Reshaping a minibinder for a sulfur carrier protein

Our target is the sulfur carrier subunit of molybdopterin synthase, from an archaeon of the TACK group.

Its sequence is: MPLVTVKYLTIFSNLTGKREEKVKLQEGSTLKDLAGLLYRKYGRDFEEHAKQAMFLVNGRQAEMNERLSHGDVVVISYPVGGGAWTT

We start from this 91-residue minibinder: DEDVKEVIEFIDDVLFLIKFLLKNGIFSEKIVKMLVNDALDYIKEKIKSPRKRRALKRLFKRRLTRIFKKYAKKDPKKQKFLKKLAKRIDQ

Predicted structure:
Amino acid sequence: MPLVTVKYLTIFSNLTGKREEKVKLQEGSTLKDLAGLLYRKYGRDFEEHAKQAMFLVNGRQAEMNERLSHGDVVVISYPVGGGAWTT
Amino acid sequence: DEDVKEVIEFIDDVLFLIKFLLKNGIFSEKIVKMLVNDALDYIKEKIKSPRKRRALKRLFKRRLTRIFKKYAKKDPKKQKFLKKLAKRIDQ
């Protein structure tokens, strides 16, 4: 089973209460599948913010249908200003 | 050192995001400050040696400065903001 590391930047470290965590995935899981697991774990506030976030996989921007491999590092951060929801 | 390598990778992820914001004209001082704090906090969380912390902060500052000089060269407001970030990194 792939084990991936998720790192939380910007508001996401506050929303999850942690900087990083390891997540076990089923073989063939995609970034979308990982995001779904996190949405279920952390709830709708996390999900709403994450839908406006950038996901990096191993230091590069990734699409939601990209398959994840064992040892992958996923970073979640706001790439756009938070003006729509912070002011 | 495995912790140092991990921290450098995290710094590079932070720098990628800051560069992305600058290149795409979606710059936010609030978001960039949060990203800089994320990098500084990660250095503190993973690295106990004050000497190694200082070295990693210098690396971060040099690379951050290079990005701002490339993508915000003629923007006095962003250059002033960079100076504030640099002072924060030095602390």

The site on the target has a charged side, formed by Lys7, Arg19 and Glu20, and a largely nonpolar stretch, with Leu9, Met54, Leu56 and Val75 leading toward the loop around Pro79 and Val80. The binder lays its first two helices across it. All the structures and effects on binding we will discuss are computational predictions, with nothing measured. Each trial makes replacements in the best binder so far, which we call the parent.

The first trial changes glutamate 6 to serine and aspartate 41 to glycine. The glutamate forms a salt bridge with the target's Lys7 while sitting near its like-charged Glu20, and the aspartate pairs with its Arg19. Predicted affinity falls, and the variant cannot be placed reliably on the target. Giving up charge pairs on both helices may cost too much.

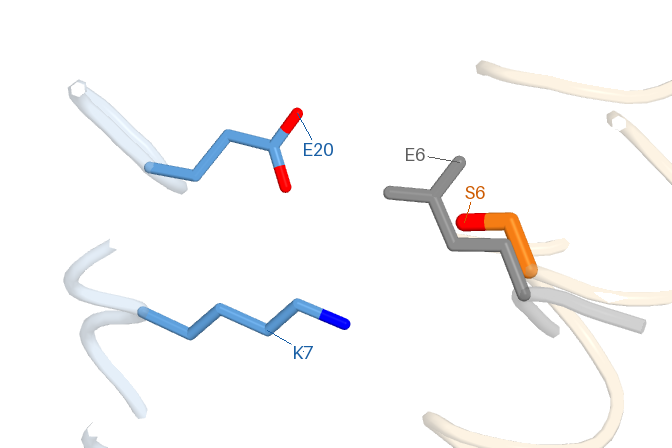
Glutamate 6 to serine beside the target's Lys7 and Glu20, with the old side chain gray, the new one orange and target residues blue. Here and below, any dashes link polar atoms that lie close in one sampled model; only those that persist from model to model count as bonds in the text.

Next, aspartate 41 to glycine comes with aspartate 12 to glycine, at a first-helix position with no steady target contact. The predicted effect is negative. Position 41 now only grazes the target's Arg19, and the binder's Phe10, Asp38 and Tyr42 stop packing against that arginine too. Glycine also tends to loosen helices, which may contribute.

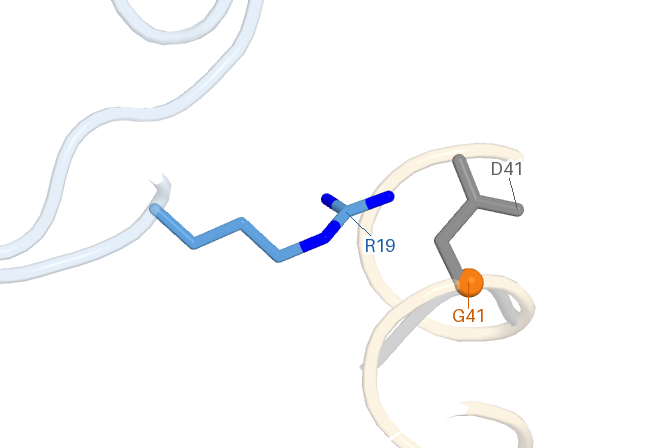
Aspartate 41 to glycine, with the target's Arg19.

Now we pair glutamate 6 to serine with glutamate 45 to aspartate, shortening another partner of the target's Arg19. Predicted affinity drops, and no dependable pose emerges. Both replacements reduce the binder's reach toward the charged side, a possible cause.

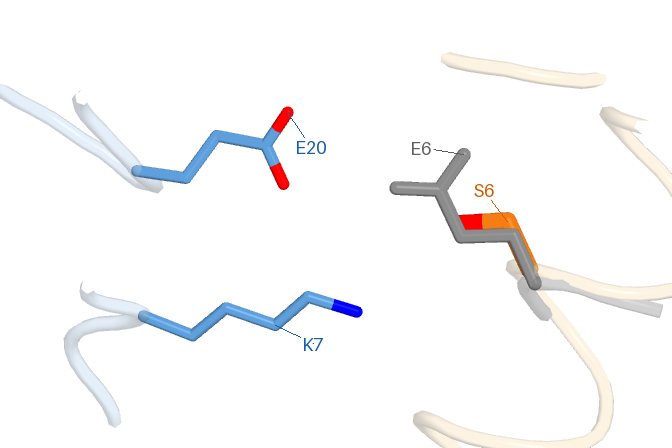
Glutamate 6 to serine, near the target's Lys7 and Glu20.

The fourth trial takes aspartate 13 to alanine and phenylalanine 20 to tryptophan. Both lie in the first helix, the aspartate against the target's Leu56 and Val75, the phenylalanine against its Met54. Predicted affinity falls sharply. With the docking uncertain, we cannot tell which replacement is responsible.

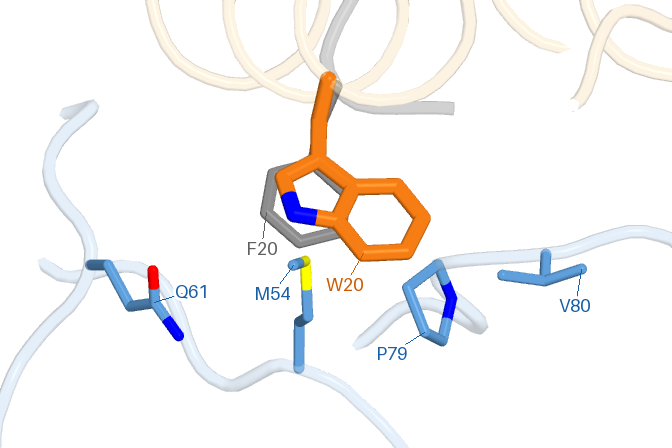
Phenylalanine 20 to tryptophan, with the target's Met54, Gln61, Pro79 and Val80.

On the same helix we try leucine 17 to methionine and leucine 21 to tyrosine. The former rests on the target's Met54, Leu56 and Ser77, the latter on its Pro79. The predicted effect is strongly negative, and the binder finds no settled position. A more flexible chain and a bulky ring may fit this surface poorly together.

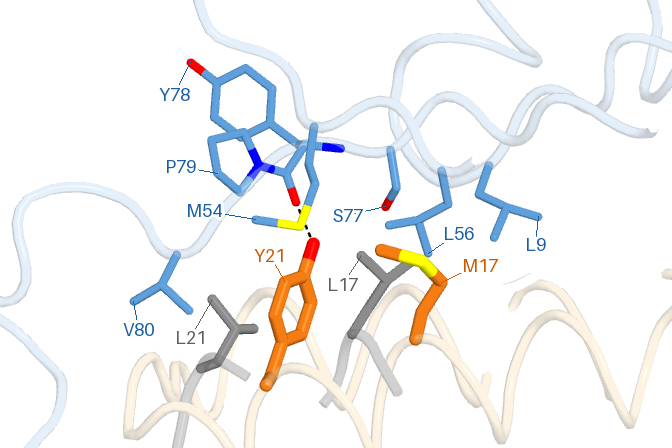
Leucine 17 to methionine and leucine 21 to tyrosine, along the target's Met54, Leu56, Ser77 and Pro79.

Then come phenylalanine 16 to methionine and leucine 35 to threonine. The ring covers the target's Leu56, while the leucine, on the second helix, meets its Leu9 and Thr10. We see a large fall in predicted affinity, with no trustworthy complex. Plausibly, too much nonpolar packing is surrendered at once.

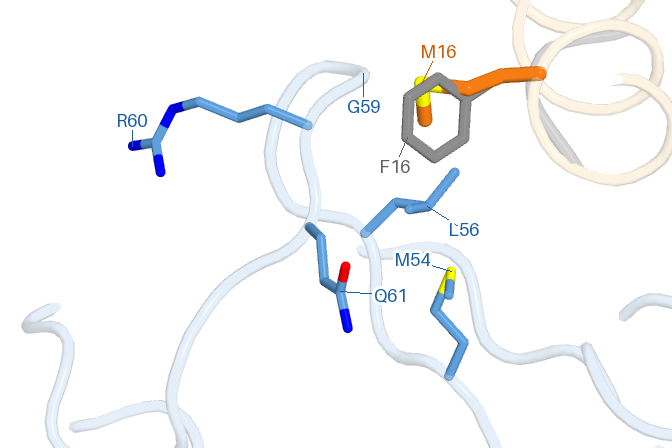
Phenylalanine 16 to methionine, laid onto the parent's pose near the target's Met54 and Leu56.

The seventh trial combines glutamate 6 to aspartate, isoleucine 26 to valine and lysine 46 to alanine. The glutamate and lysine bridge to the target's Lys7 and Glu20 respectively, and the isoleucine, in a loop, brushes its Pro79, Val80 and Gly81. Predicted affinity plunges, and the pose is unresolved. Disturbing both salt bridges is one possible explanation.

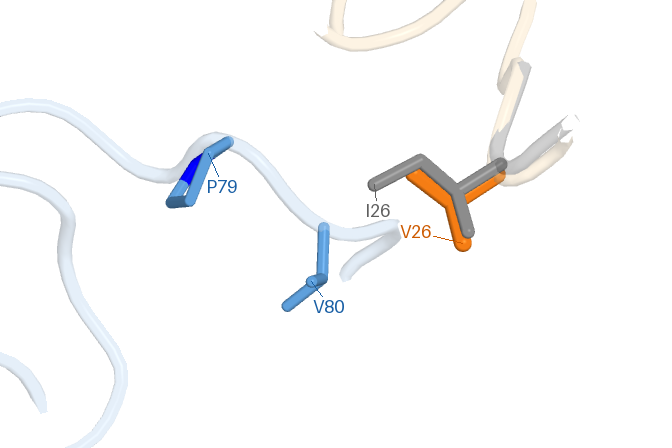
Isoleucine 26 to valine, overlaid on the parent's pose by the target's Pro79 and Val80.

We next change aspartate 13 to glutamate, over the target's Leu56 and Val75, and glutamate 45 to aspartate, opposite its Arg19. Here the predicted effect is heavily negative, with no reliable placement. The charges are unchanged, so length may matter: a longer acid could be awkward against those nonpolar residues.

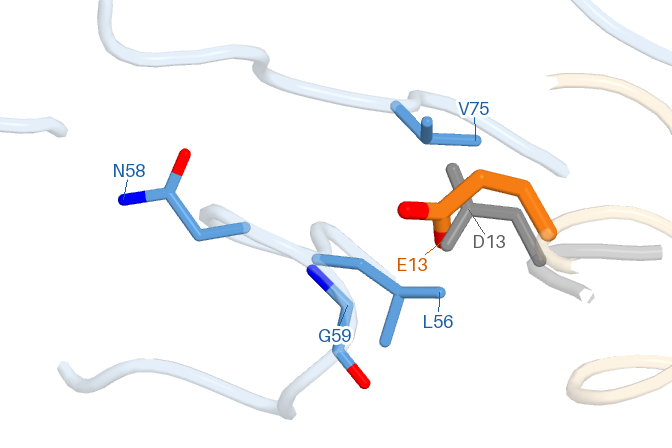
Aspartate 13 to glutamate, among the target's Leu56, Asn58, Gly59 and Val75.

Another trial at that spot takes aspartate 13 to arginine, along with isoleucine 31 to valine, where the second helix leans on the target's Tyr78. Predicted affinity falls steeply, and again the docking is unclear. A long charged chain may suit position 13 poorly whatever its sign, though the valine could share the blame.

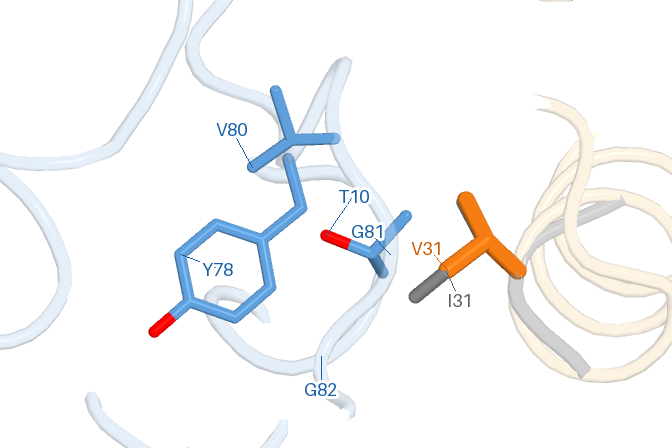
Isoleucine 31 to valine, placed on the parent's pose near the target's Thr10, Tyr78 and Val80.

The tenth trial joins glutamate 6 to serine, opposite the target's Lys7 and Glu20, with leucine 21 to glutamine, on its Pro79. Predicted affinity rises, and this becomes the parent. The binder's Gln21 hydrogen bonds to the backbone of Pro79 and packs against both that proline and Val80, while Ser6 hardly reaches Lys7. The binder's Phe16 also picks up the target's Met54. An amide can satisfy an exposed loop backbone as leucine cannot. Since the serine appeared in earlier losses, glutamine is the likelier source of the gain, but it was not tested alone.

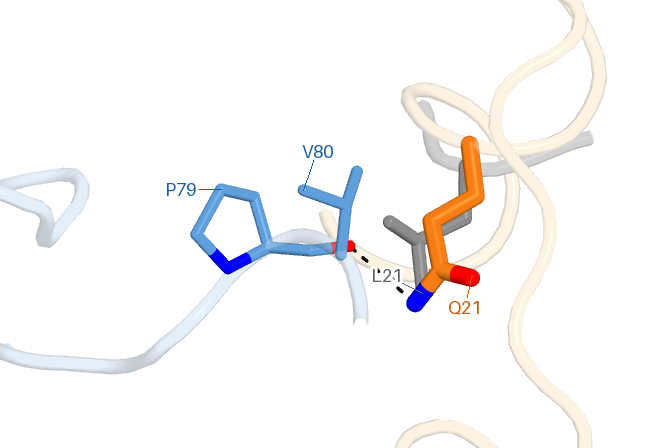
Leucine 21 to glutamine, beside the target's Pro79 and Val80.

From this parent we make phenylalanine 10 to alanine, aspartate 13 to alanine and glutamate 45 to aspartate. The ring lies on the target's Lys7, Leu9 and Arg19, the aspartate on its Leu56 and Val75, and the glutamate pairs with Arg19. Predicted affinity rises greatly, and all three are carried forward. In the binder, Ala10 just skims Lys7, Ala13 packs on Val75, and Asp45 keeps the salt bridge. Its Ser6 now hydrogen bonds to the target's Lys7 and Glu20, while its Leu17 leaves Met54, Leu56 and Ser77. Perhaps removing bulk and an ill-placed charge lets the first helix settle differently. Both Ala13 and Asp45 featured in earlier losses, so their value seems to depend on context.

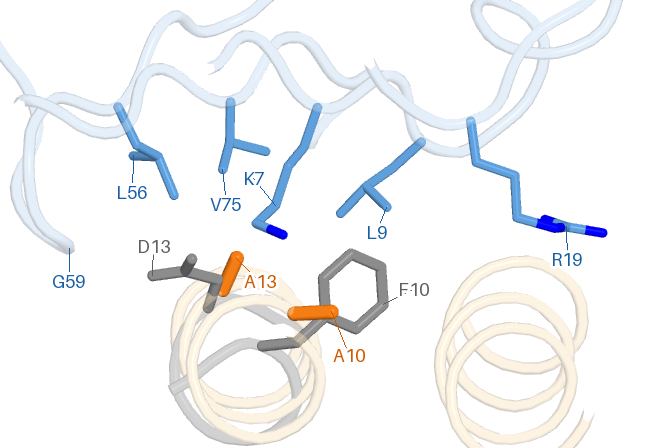
Aspartate 13 to alanine and phenylalanine 10 to alanine, facing the target's Lys7, Leu9, Arg19, Leu56 and Val75.

Next are valine 14 to histidine and leucine 17 to phenylalanine. The valine scarcely meets the target's Leu9, and the leucine now rests on its Pro79. The predicted effect is negative. Both new rings reach Leu9, and the phenylalanine also covers Met54, Leu56 and Ser77. Although the second helix gains contacts, the binder's Gln21 loses its hydrogen bond to Pro79, its Phe20 leaves that proline, and its Glu9 leaves the target's Val73. The added bulk may push the first helix out of position.

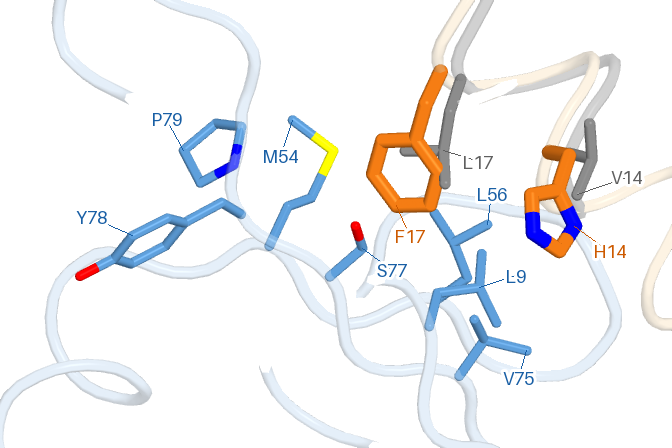
Leucine 17 to phenylalanine and valine 14 to histidine, with the target's Leu9, Met54, Leu56, Ser77 and Pro79.

The thirteenth trial makes isoleucine 26 to valine, against the target's Val80, and tyrosine 42 to phenylalanine. That tyrosine packs on the target's Lys7 and Arg19 and hydrogen bonds to Glu20 and the Arg19 backbone. Predicted affinity is essentially unchanged, and we keep the parent. Both new side chains preserve the packing, though the hydrogen bonds vanish and the binder's Glu9 stops packing on Lys7. The ring seems to matter more than its hydroxyl.

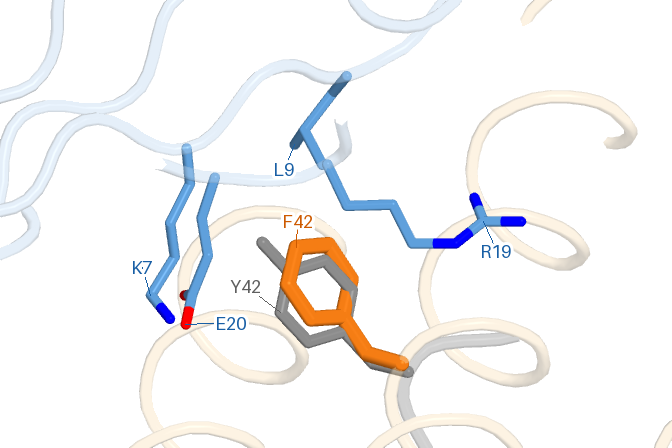
Tyrosine 42 to phenylalanine, among the target's Lys7, Leu9, Arg19 and Glu20.

Now take phenylalanine 16 to tyrosine, isoleucine 31 to valine and aspartate 38 to phenylalanine. The first two touch the target's Leu56 and Val80 respectively, while the aspartate packs on its Leu9 and hydrogen bonds to its Thr10 backbone. The predicted effect is severely negative, leaving no credible pose. A ring at 38 cannot make that bond and may crowd the loop, though the other replacements remain suspects.

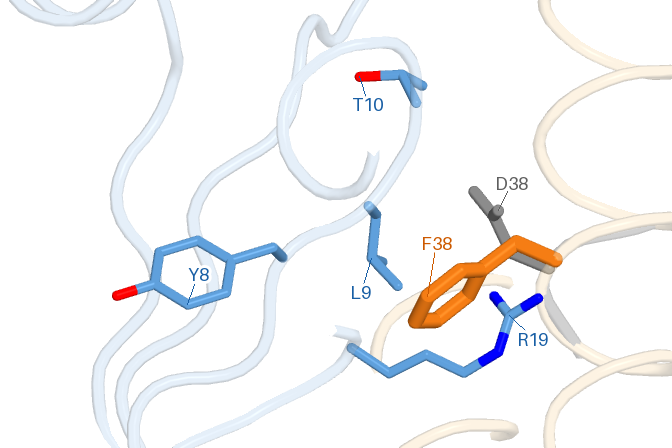
Aspartate 38 to phenylalanine, superimposed on the parent's pose by the target's Tyr8, Leu9, Thr10 and Arg19.

We then combine leucine 17 to phenylalanine, tyrosine 42 to tryptophan and aspartate 45 to glutamine. These alter the contact with the target's Pro79, the ring bonded to its Arg19 and Glu20, and a salt bridge to Arg19. Down goes predicted affinity, by a wide margin. The phenylalanine spreads over Leu9, Met54, Leu56, Ser77 and Pro79, the tryptophan packs without the hydrogen bonds, and the glutamine has only a faint contact with Arg19. The binder's Asp38 picks up a bridge to that arginine, but extra bulk and the lost charge at 45 may outweigh it.

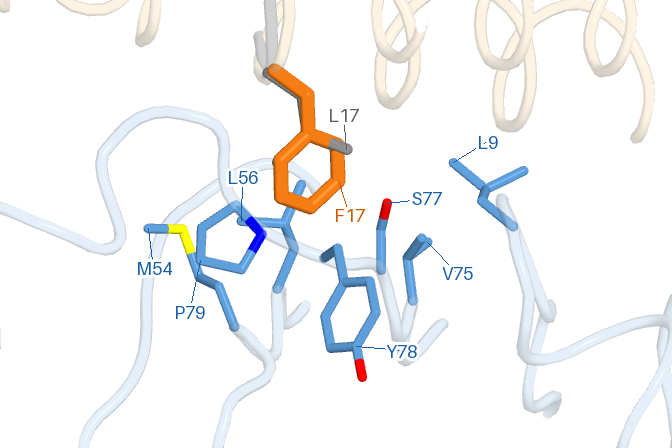
Leucine 17 to phenylalanine, over the target's Leu9, Met54, Leu56, Ser77 and Pro79.

The sixteenth trial brings together phenylalanine 20 to tryptophan and aspartate 41 to glycine. The phenylalanine sits on the target's Met54 and Pro79, and the aspartate packs and pairs with its Arg19. The predicted effect is positive, giving us a new parent. The tryptophan keeps the old contacts and extends to the target's Val80 and Trp85, while the glycine nearly lets go of Arg19. Broader nonpolar coverage is a plausible reason. Yet each replacement appeared in a loss on the starting design, so the intervening changes may matter too.

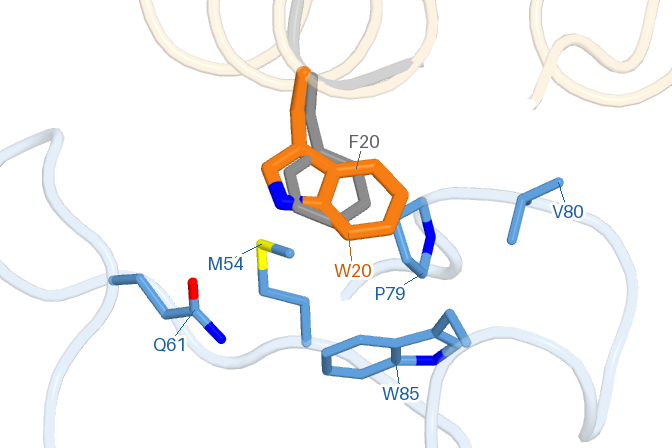
Phenylalanine 20 to tryptophan, with the target's Met54, Gln61, Pro79, Val80 and Trp85.

We turn to alanine 13 to isoleucine, on the target's Val75, and serine 28 to glycine, a loop position just within reach of its Val80. Predicted affinity suffers a large drop. The isoleucine packs on Lys7 as well as Val75, and the glycine has no steady contact. The binder's Met34 gains the target's Ile11, but its Ser6 loses its hydrogen bonds to Lys7 and Glu20. The branched side chain may be disturbing Lys7 or propping the helix away.

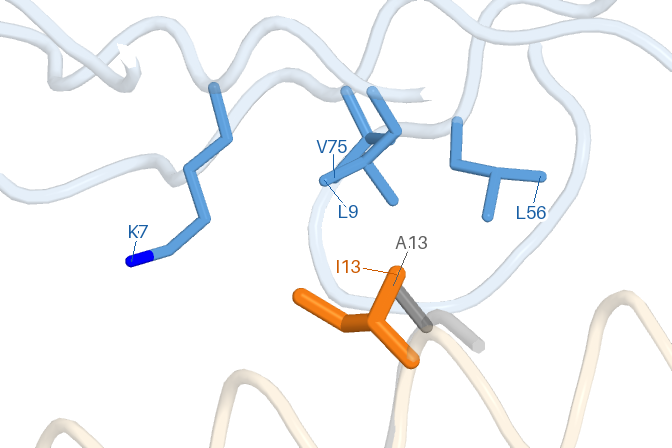
Alanine 13 to isoleucine, near the target's Lys7, Leu9, Leu56 and Val75.

The best design overall is therefore the one from the sixteenth trial, with a confidently modelled interface and predicted affinity far above the start. It carries Ser6, Ala10, Ala13, Trp20, Gln21, Gly41 and Asp45.

Its sequence is: DEDVKSVIEAIDAVLFLIKWQLKNGIFSEKIVKMLVNDALGYIKDKIKSPRKRRALKRLFKRRLTRIFKKYAKKDPKKQKFLKKLAKRIDQ

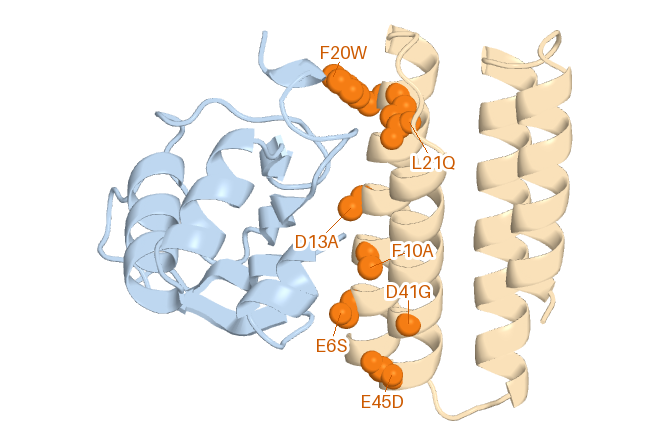
The final complex, with the target pale blue, the binder pale orange and side chains that differ from the start as orange spheres.

So what does this target want? On its charged side, the predictions favor a binder with serine at 6 bonding to Lys7 and Glu20, an aromatic ring of phenylalanine or tyrosine size at 42, and complementary charges: Glu9 for Lys7, Asp45 for Arg19 and Lys46 for Glu20. The binder's Asp38 holds the target's Thr10 backbone, with nonpolar support from positions 34 and 35. Along the first helix, they favor alanines at 10 and 13, with phenylalanine at 16 on the target's Leu56. Around the target's Pro79 and Val80, they favor leucine at 17, a broad ring at 20, a hydrogen-bonding amide at 21 and aliphatic side chains at 26 and 31.

They argue against long or branched side chains at 13, rings at 17 or 38, and removing the charge at 45 or 46. Because replacements always came in groups, these preferences are inferences about combinations, and extra contacts in one place often came with losses elsewhere.